User: The target is the ferric uptake regulation protein from Paraburkholderia.

Target sequence: MNIHRTLKRAGLRSTRARVLVLEFFQQHAHDHLSADRVYSLLNEEIRNVSLSTVYRVLNELTDAKLLSGLVFGGGHMAYELNDGARHDHIVCTVCGSIREFFDPEIEARQQAVAEDLDFSVSGRQLVVFGLCAECRDRGAHVKRAIPSSIAR

Starting minibinder: MLKISKRVRRVLEFFKRNFDFEEIVYSSPNRLAFKIRDKSGQRYLAQIIEIGDGLFINLRKLN

A model of the two together, with the target as the first chain:
Amino acid sequence: MNIHRTLKRAGLRSTRARVLVLEFFQQHAHDHLSADRVYSLLNEEIRNVSLSTVYRVLNELTDAKLLSGLVFGGGHMAYELNDGARHDHIVCTVCGSIREFFDPEIEARQQAVAEDLDFSVSGRQLVVFGLCAECRDRGAHVKRAIPSSIAR
Amino acid sequence: MLKISKRVRRVLEFFKRNFDFEEIVYSSPNRLAFKIRDKSGQRYLAQIIEIGDGLFINLRKLN
Repeated sequence: MNIHRTLKRAGLRSTRARVLVLEFFQQHAHDHLSADRVYSLLNEEIRNVSLSTVYRVLNELTDAKLLSGLVFGGGHMAYELNDGARHDHIVCTVCGSIREFFDPEIEARQQAVAEDLDFSVSGRQLVVFGLCAECRDRGAHVKRAIPSSIAR
Repeated sequence: MLKISKRVRRVLEFFKRNFDFEEIVYSSPNRLAFKIRDKSGQRYLAQIIEIGDGLFINLRKLN
């Protein structure tokens, strides 16, 4: 897909940083990458992209619906390419591993609930938190996925 | 003038009371990223994200 056309359709000029980040995610489809990981990988090839610039661009692309921003408990935030494909996530609260899944029966039930409540669905997100087999076999136990700090 | 939600603004005000505020990196109604500095001079990149009923906060050291 042409990066420049994609950015233009989203109302964004083609800056160097926007092109680099979006191109990176197109080459890493289905990867779930933190801002720090994106920063690290981009700077293995090119030095001069600041962490602030990476954060700005990630937020810009997410608000423009070119990326999806996912928040997984413990303050872990990850980004992935928004290619329009539907999938959900299950996250290990101990090691942070993320597995994608899609179950049409779950989606159908969510749609049915929305219809029963007389809602027009404009989007949905499902994240399941749990303990992966590897962590369970090491003796870990389930943690709640909650924000580490919230000011009120 | 920032066009952020009331909940995001409330958390921003907490950071402004407790840290030296430097600059806004990005803002939209439900997302805010900004730079702050603590009393020791340590700088941070902070991010506040509102998704549905959830409010998420991340604080990353800058060197």

Model: All structures and binding outcomes here are predictions, with no affinity measurements behind them.

User: Is Gln47Asn in the binder expected to enhance or reduce affinity?

Model: It is expected to reduce it. Gln47, on the binder's third strand, rests against target Tyr55 and hydrogen-bonds to target Asn59. The variant has no reliable binding pose. Asparagine keeps the amide but is one carbon shorter, so reach probably matters. The starting design remains the baseline.

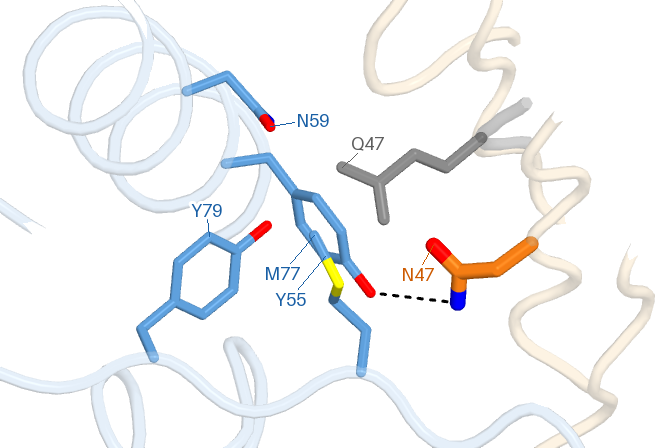
Gln47Asn near target Tyr55, Asn59, Met77 and Tyr79, with the old side chain gray, the new one orange and target residues blue. In every panel, a dashed line is a polar contact in that particular model; the text goes by what most predictions agree on, which may be fewer bonds.

User: Would you predict a stronger or weaker binder with Ser27Ala?

Model: Weaker, with no dependable pose. Ser27, on the first strand, has no lasting contact with the target, so the contacts don't explain this.

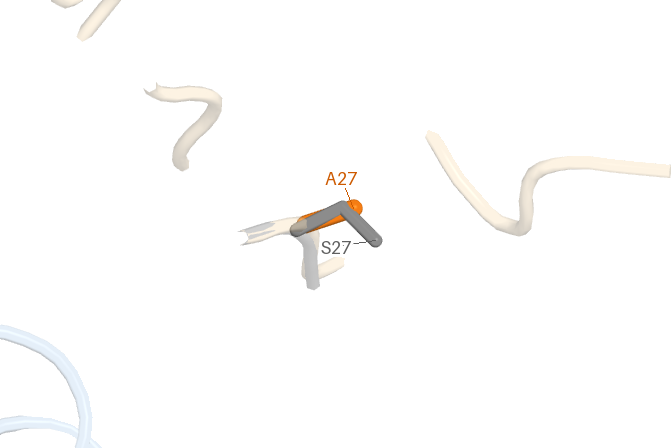
Ser27Ala on the baseline pose, with no target residue close enough to draw.

User: For predicted binding, is Gly54Glu an upgrade or a downgrade?

Model: Neither; a sideways move, so the baseline stays. Neither glycine nor glutamate at this fourth-strand position engages the target consistently.

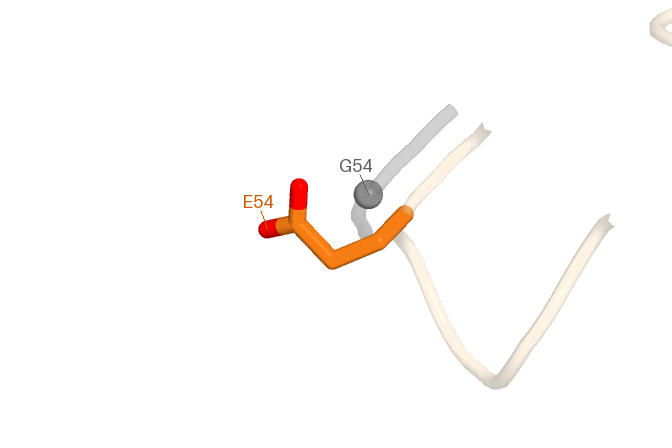
Gly54Glu, with no target residue near enough to show.

User: What happens to modelled binding with Ile49Thr?

Model: It gets weaker. Ile49, on the third strand, lies against target Met77, and with threonine the binder has no clear placement. A smaller, more polar side chain is probably a poor partner for the greasy methionine.

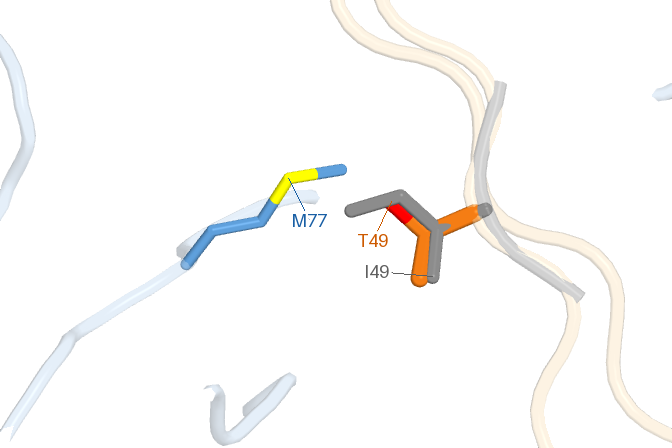
Ile49Thr on the baseline pose, beside target Met77.

User: Is predicted binding lower or higher after Val25Glu+Gln47Asn?

Model: Lower, and the pose is uncertain. Val25, on the first strand, touches target Arg56 and hydrogen-bonds to it through the backbone. Glutamate could pair with that arginine in principle, but it doesn't rescue Gln47Asn, which is unfavorable alone. Its own effect is unknown.

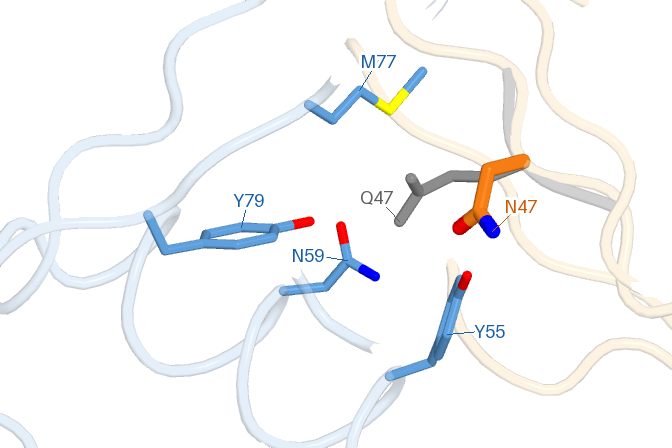
Gln47Asn on the baseline pose, near target Tyr55, Asn59, Met77 and Tyr79.

User: Should Leu55Asn be expected to enhance or reduce affinity?

Model: Neither, and it isn't kept. This fourth-strand position holds no steady target contact before or after. Elsewhere, binder Ile51 meets target Val71 and binder Phe56 meets target Gly75 and Met77, while binder Lys35 loses its hydrogen bond to target Ser52. These shifts may cancel out.

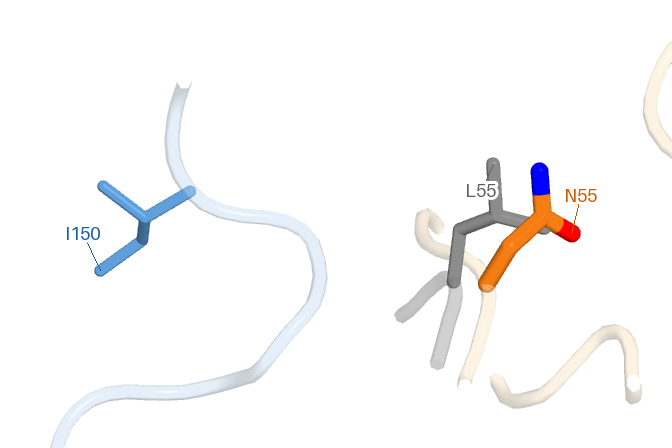
Leu55Asn near target Ile150.

User: Would Leu55Phe+Phe56Gln give a stronger or weaker predicted binder?

Model: Weaker, with no trustworthy pose. Binder Leu55 has no regular target partner, but its neighbor Phe56 sits against target Val71. Trading that hydrophobic ring for a polar amide is the likelier cause, though the two substitutions aren't separated.

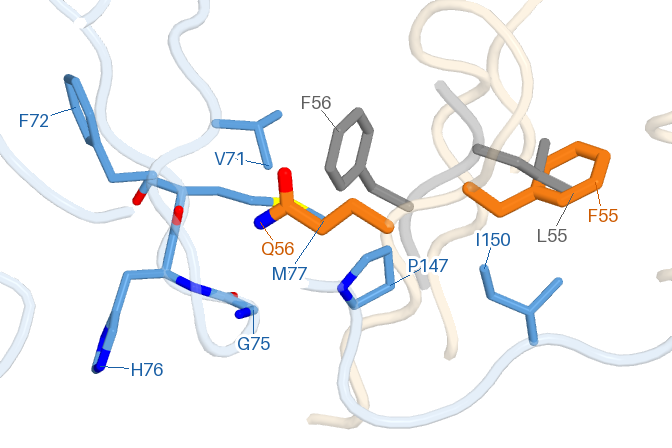
Leu55Phe+Phe56Gln on the baseline pose, with target Val71, Phe72, Gly75, His76, Met77, Pro147 and Ile150.

User: Is Gly54Glu+Asn58Glu a predicted upgrade or downgrade?

Model: An upgrade, and the pair becomes the baseline. Binder position 54 still makes no steady contact. On the same strand, Asn58 hydrogen-bonds to target Tyr55, whereas Glu58 only grazes target Tyr55 and Met77. Gly54Glu alone is neutral, which points to Asn58Glu or the combination, but the contacts don't account for the gain.

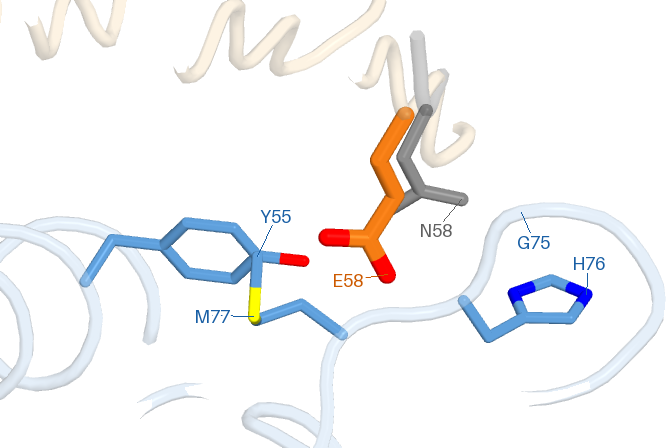
Asn58Glu near target Tyr55, Gly75, His76 and Met77.

User: What do the predictions say happens to binding with Val25Asp+Lys35Asn?

Model: It weakens. Asp25 keeps the backbone hydrogen bond to target Arg56 and adds a salt bridge, but gives up valine's packing against target Ser52 and Arg56. On the second strand, Asn35 only brushes Ser52, which Lys35 hydrogen-bonds to. Binder Leu62 also replaces Arg60 against target Leu51. An exposed salt bridge may not repay the lost contacts, though either substitution could be responsible.

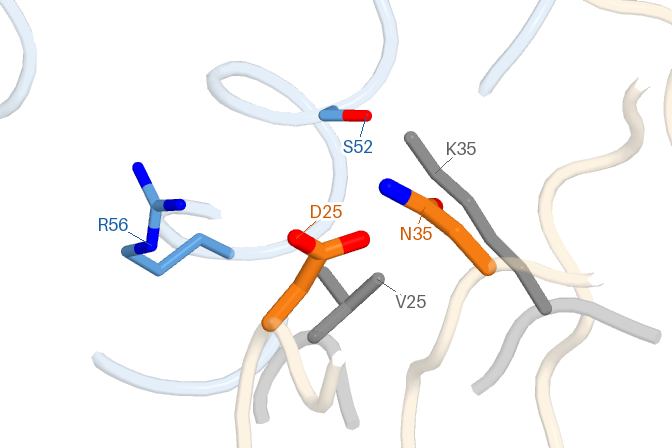
Val25Asp+Lys35Asn beside target Ser52 and Arg56.

User: Is computed binding lower or higher after Ser28Lys+Glu54Thr?

Model: Much lower, without a convincing pose. Ser28, on the first strand, hydrogen-bonds to target Asp63. Lysine suits the charge but may be too long for a spot that fits a small hydroxyl. Binder position 54 accepts both glycine and glutamate, so Ser28Lys is the main suspect, though it isn't tested alone.

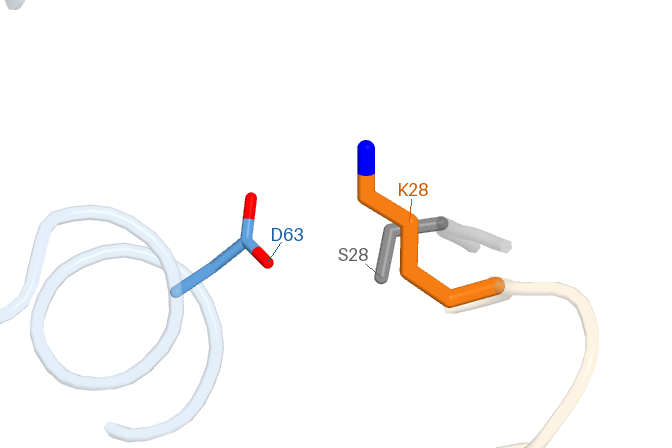
Ser28Lys beside target Asp63.

User: Is Tyr26Gln+Leu55Gln expected to be affinity-enhancing or affinity-reducing?

Model: Expected to be strongly reducing, with no settled pose. Tyr26, on the first strand, lies across target Arg56, Asn59, Glu60 and Asp63 and hydrogen-bonds to Asp63. Glutamine can hardly cover that much helix surface. Binder Leu55 only skims target Ser148, Ile150 and Ala151, so losing the ring probably matters more.

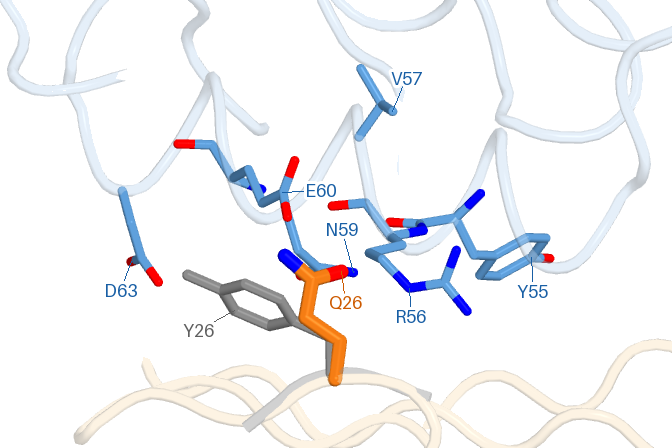
Tyr26Gln on the baseline pose, with target Tyr55, Arg56, Val57, Asn59, Glu60 and Asp63.

User: With Tyr26Phe+Leu55Tyr, would the modelled binder be stronger or weaker?

Model: Far weaker, and it can't be placed reliably. Phenylalanine keeps the ring but lacks the hydroxyl for bonding to target Asp63, suggesting that a ring alone isn't enough. However, a bulky tyrosine replacing the peripheral Leu55 could also contribute.

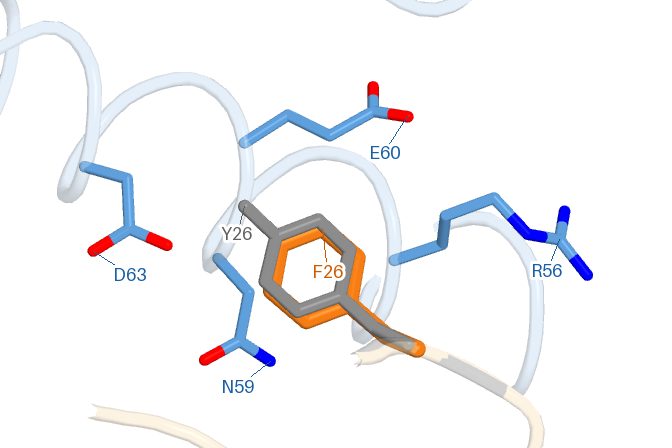
Tyr26Phe on the baseline pose, with target Arg56, Asn59, Glu60 and Asp63.

User: Is Arg31Pro an upgrade or a downgrade in predicted binding?

Model: A large downgrade, with no credible pose. Arg31, on the second strand, hydrogen-bonds to target Asn59 and leans on Asn59 and Thr62. Proline has neither its reach nor its hydrogen-bond donors, and may also distort the strand.

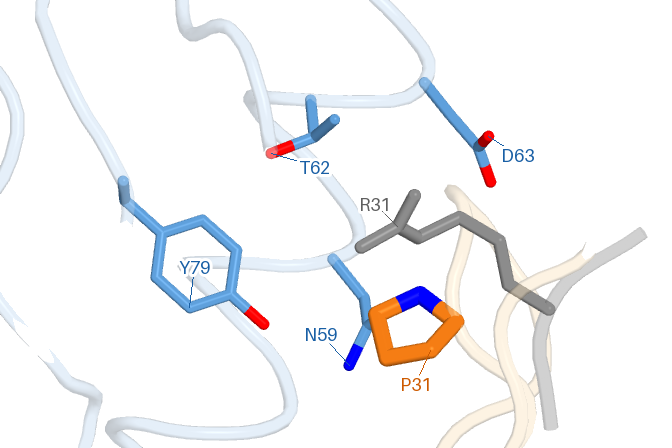
Arg31Pro on the baseline pose, near target Asn59, Thr62, Asp63 and Tyr79.

User: What is expected to happen to binding if we go with Ala33Leu?

Model: It improves greatly, and this candidate becomes the baseline. Ala33, on the second strand, scarcely reaches target Asn59, while leucine nestles against target Tyr55 and Arg56. Binder Leu45 also gains contact with target Leu51. Hydrogen bonds from binder Lys35 to target Ser52 and binder Gln47 to target Tyr79 disappear, so filling a gap with hydrophobic surface appears to be worth more than they are.

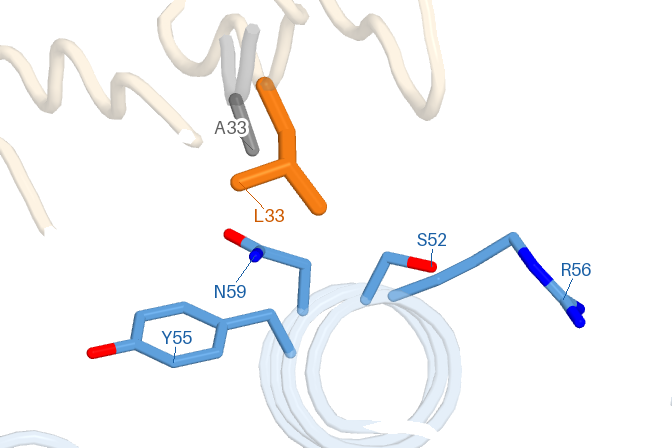
Ala33Leu among target Ser52, Tyr55, Arg56 and Asn59.

User: Is predicted binding lower or higher after Arg31Asn?

Model: Much lower, and the pose is no longer dependable. In this baseline, Arg31 forms a salt bridge with target Asp63 besides contacting Asn59 and Thr62. Asparagine is short and neutral. Since it fares poorly just as proline does, the arginine's length and charge probably matter, beyond any backbone effect.

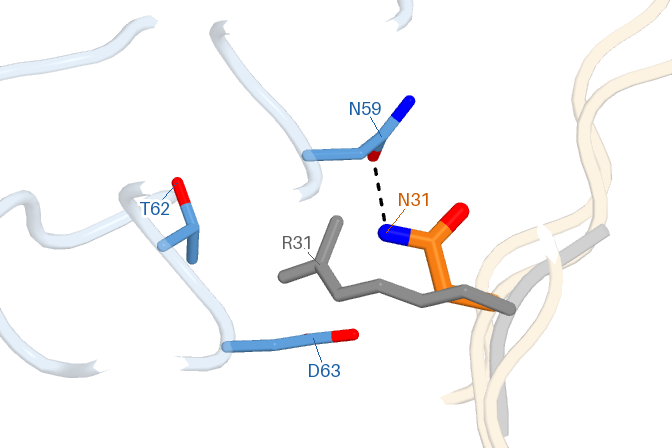
Arg31Asn near target Asn59, Thr62 and Asp63.

User: Is Arg60Pro expected to enhance or reduce affinity?

Model: It is expected to enhance it, and it joins the baseline. Arg60, in the loop after the fourth strand, touches target Leu51 and forms a salt bridge with target Asp36. Proline gives up Asp36 and sits against target Leu51 and Tyr55. Binder Leu62 also reaches Leu51, while Glu58 loses its packing against Tyr55. The compact ring likely suits this hydrophobic patch and may stiffen the loop.

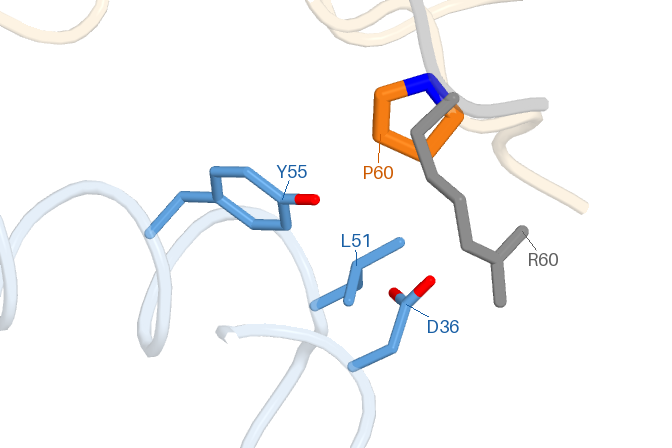
Arg60Pro near target Asp36, Leu51 and Tyr55.

User: Would you predict Phe56Tyr+Lys61Pro to bind more strongly or more weakly?

Model: Neither; it is comparable, so the baseline stands. Tyrosine meets target Val71 and Gly75 as phenylalanine does. In the binder's loop, position 61 makes only glancing contact with target Leu51 as either lysine or proline.

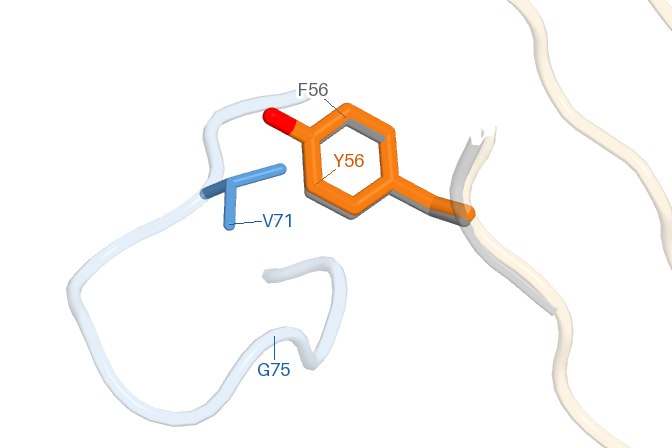
Phe56Tyr beside target Val71 and Gly75.

User: Is Arg31Gln+Glu58Phe a predicted upgrade or downgrade?

Model: A steep downgrade, with no reliable pose. Glutamine can't form Arg31's salt bridge with target Asp63, and phenylalanine can't make the hydrogen bond that Glu58 now has with target Tyr55. The earlier Arg31 substitutions suggest that losing the arginine could suffice, so the effect of Glu58Phe is unresolved.

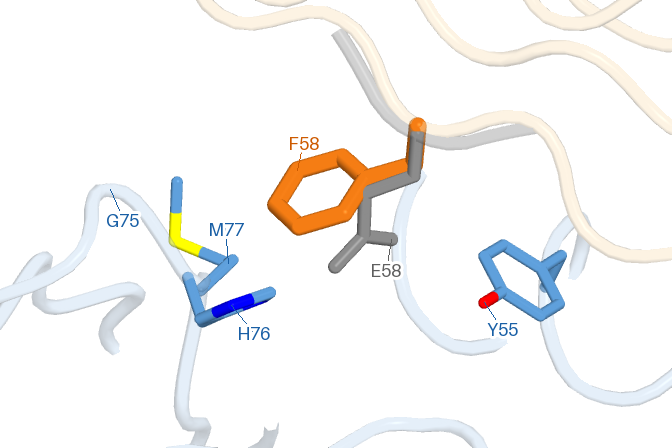
Glu58Phe on the baseline pose, with target Tyr55, Gly75, His76 and Met77.

User: What happens to modelled binding with Phe56Tyr alone?

Model: It is roughly unchanged, and the substitution isn't kept. The ring stays against target Val71, though contact with target Gly75 drops away, as does binder Leu45's contact with target Leu51. The added hydroxyl seems to offer nothing.

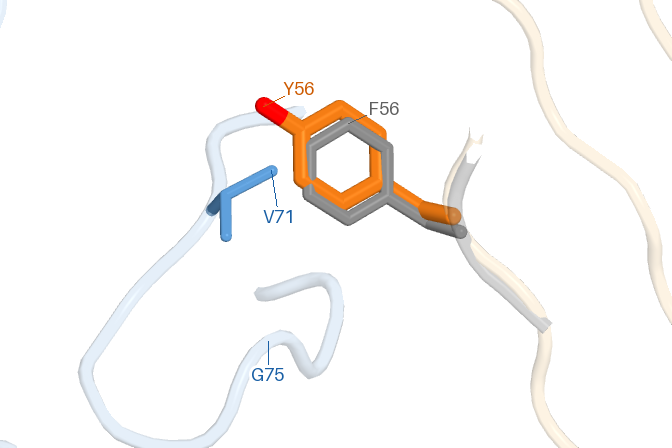
Phe56Tyr with target Val71 and Gly75.

User: Which design is best overall?

Model: The one carrying Ala33Leu+Gly54Glu+Asn58Glu+Arg60Pro. It is predicted to bind far better than the starting design, with a confidently modelled interface.

Final sequence: MLKISKRVRRVLEFFKRNFDFEEIVYSSPNRLLFKIRDKSGQRYLAQIIEIGDELFIELPKLN

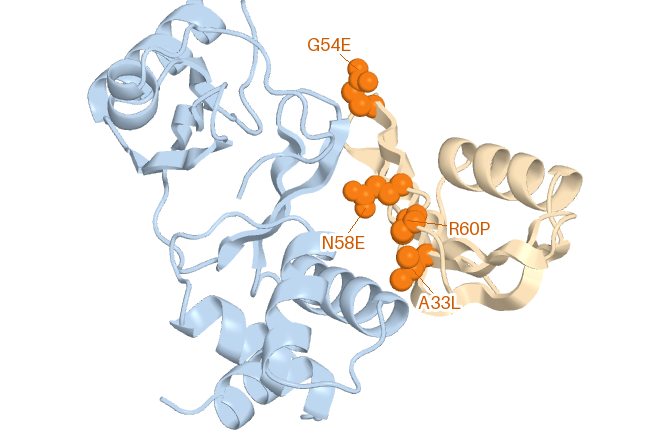
The final complex, with the target pale blue, the binder pale orange and side chains that differ from the start as orange spheres.

User: What does this target want from a binder?

Model: The predictions favor a sheet laid along the target helix from Leu51 to Asp63, with hydrophobic side chains at one end and polar ones at the other. Around target Leu51, Tyr55 and Arg56, they favor nonpolar packing from binder Val25, Leu33, Leu45, Pro60 and Leu62, with leucine at 33 giving the largest gain.

Toward target Asn59, Thr62 and Asp63, they favor polar groups with the right reach: arginine at binder position 31, glutamine at 47 and, judging from paired substitutions, tyrosine at 26 and serine at 28. Binder Glu58 hydrogen-bonds to target Tyr55. On the neighboring target strands, Met77 suits isoleucine at binder position 49, and Val71 suits phenylalanine or tyrosine at 56. Binder positions 54, 55 and 61 tolerate some change.

The predictions argue against replacing Arg31, shortening Gln47, putting a small polar residue at 49 or changing Ser27 to alanine. They also caution against giving up packing for a salt bridge: the candidate that gains one with target Arg56 fares worse, while the one that trades the bridge to target Asp36 for hydrophobic contact fares better.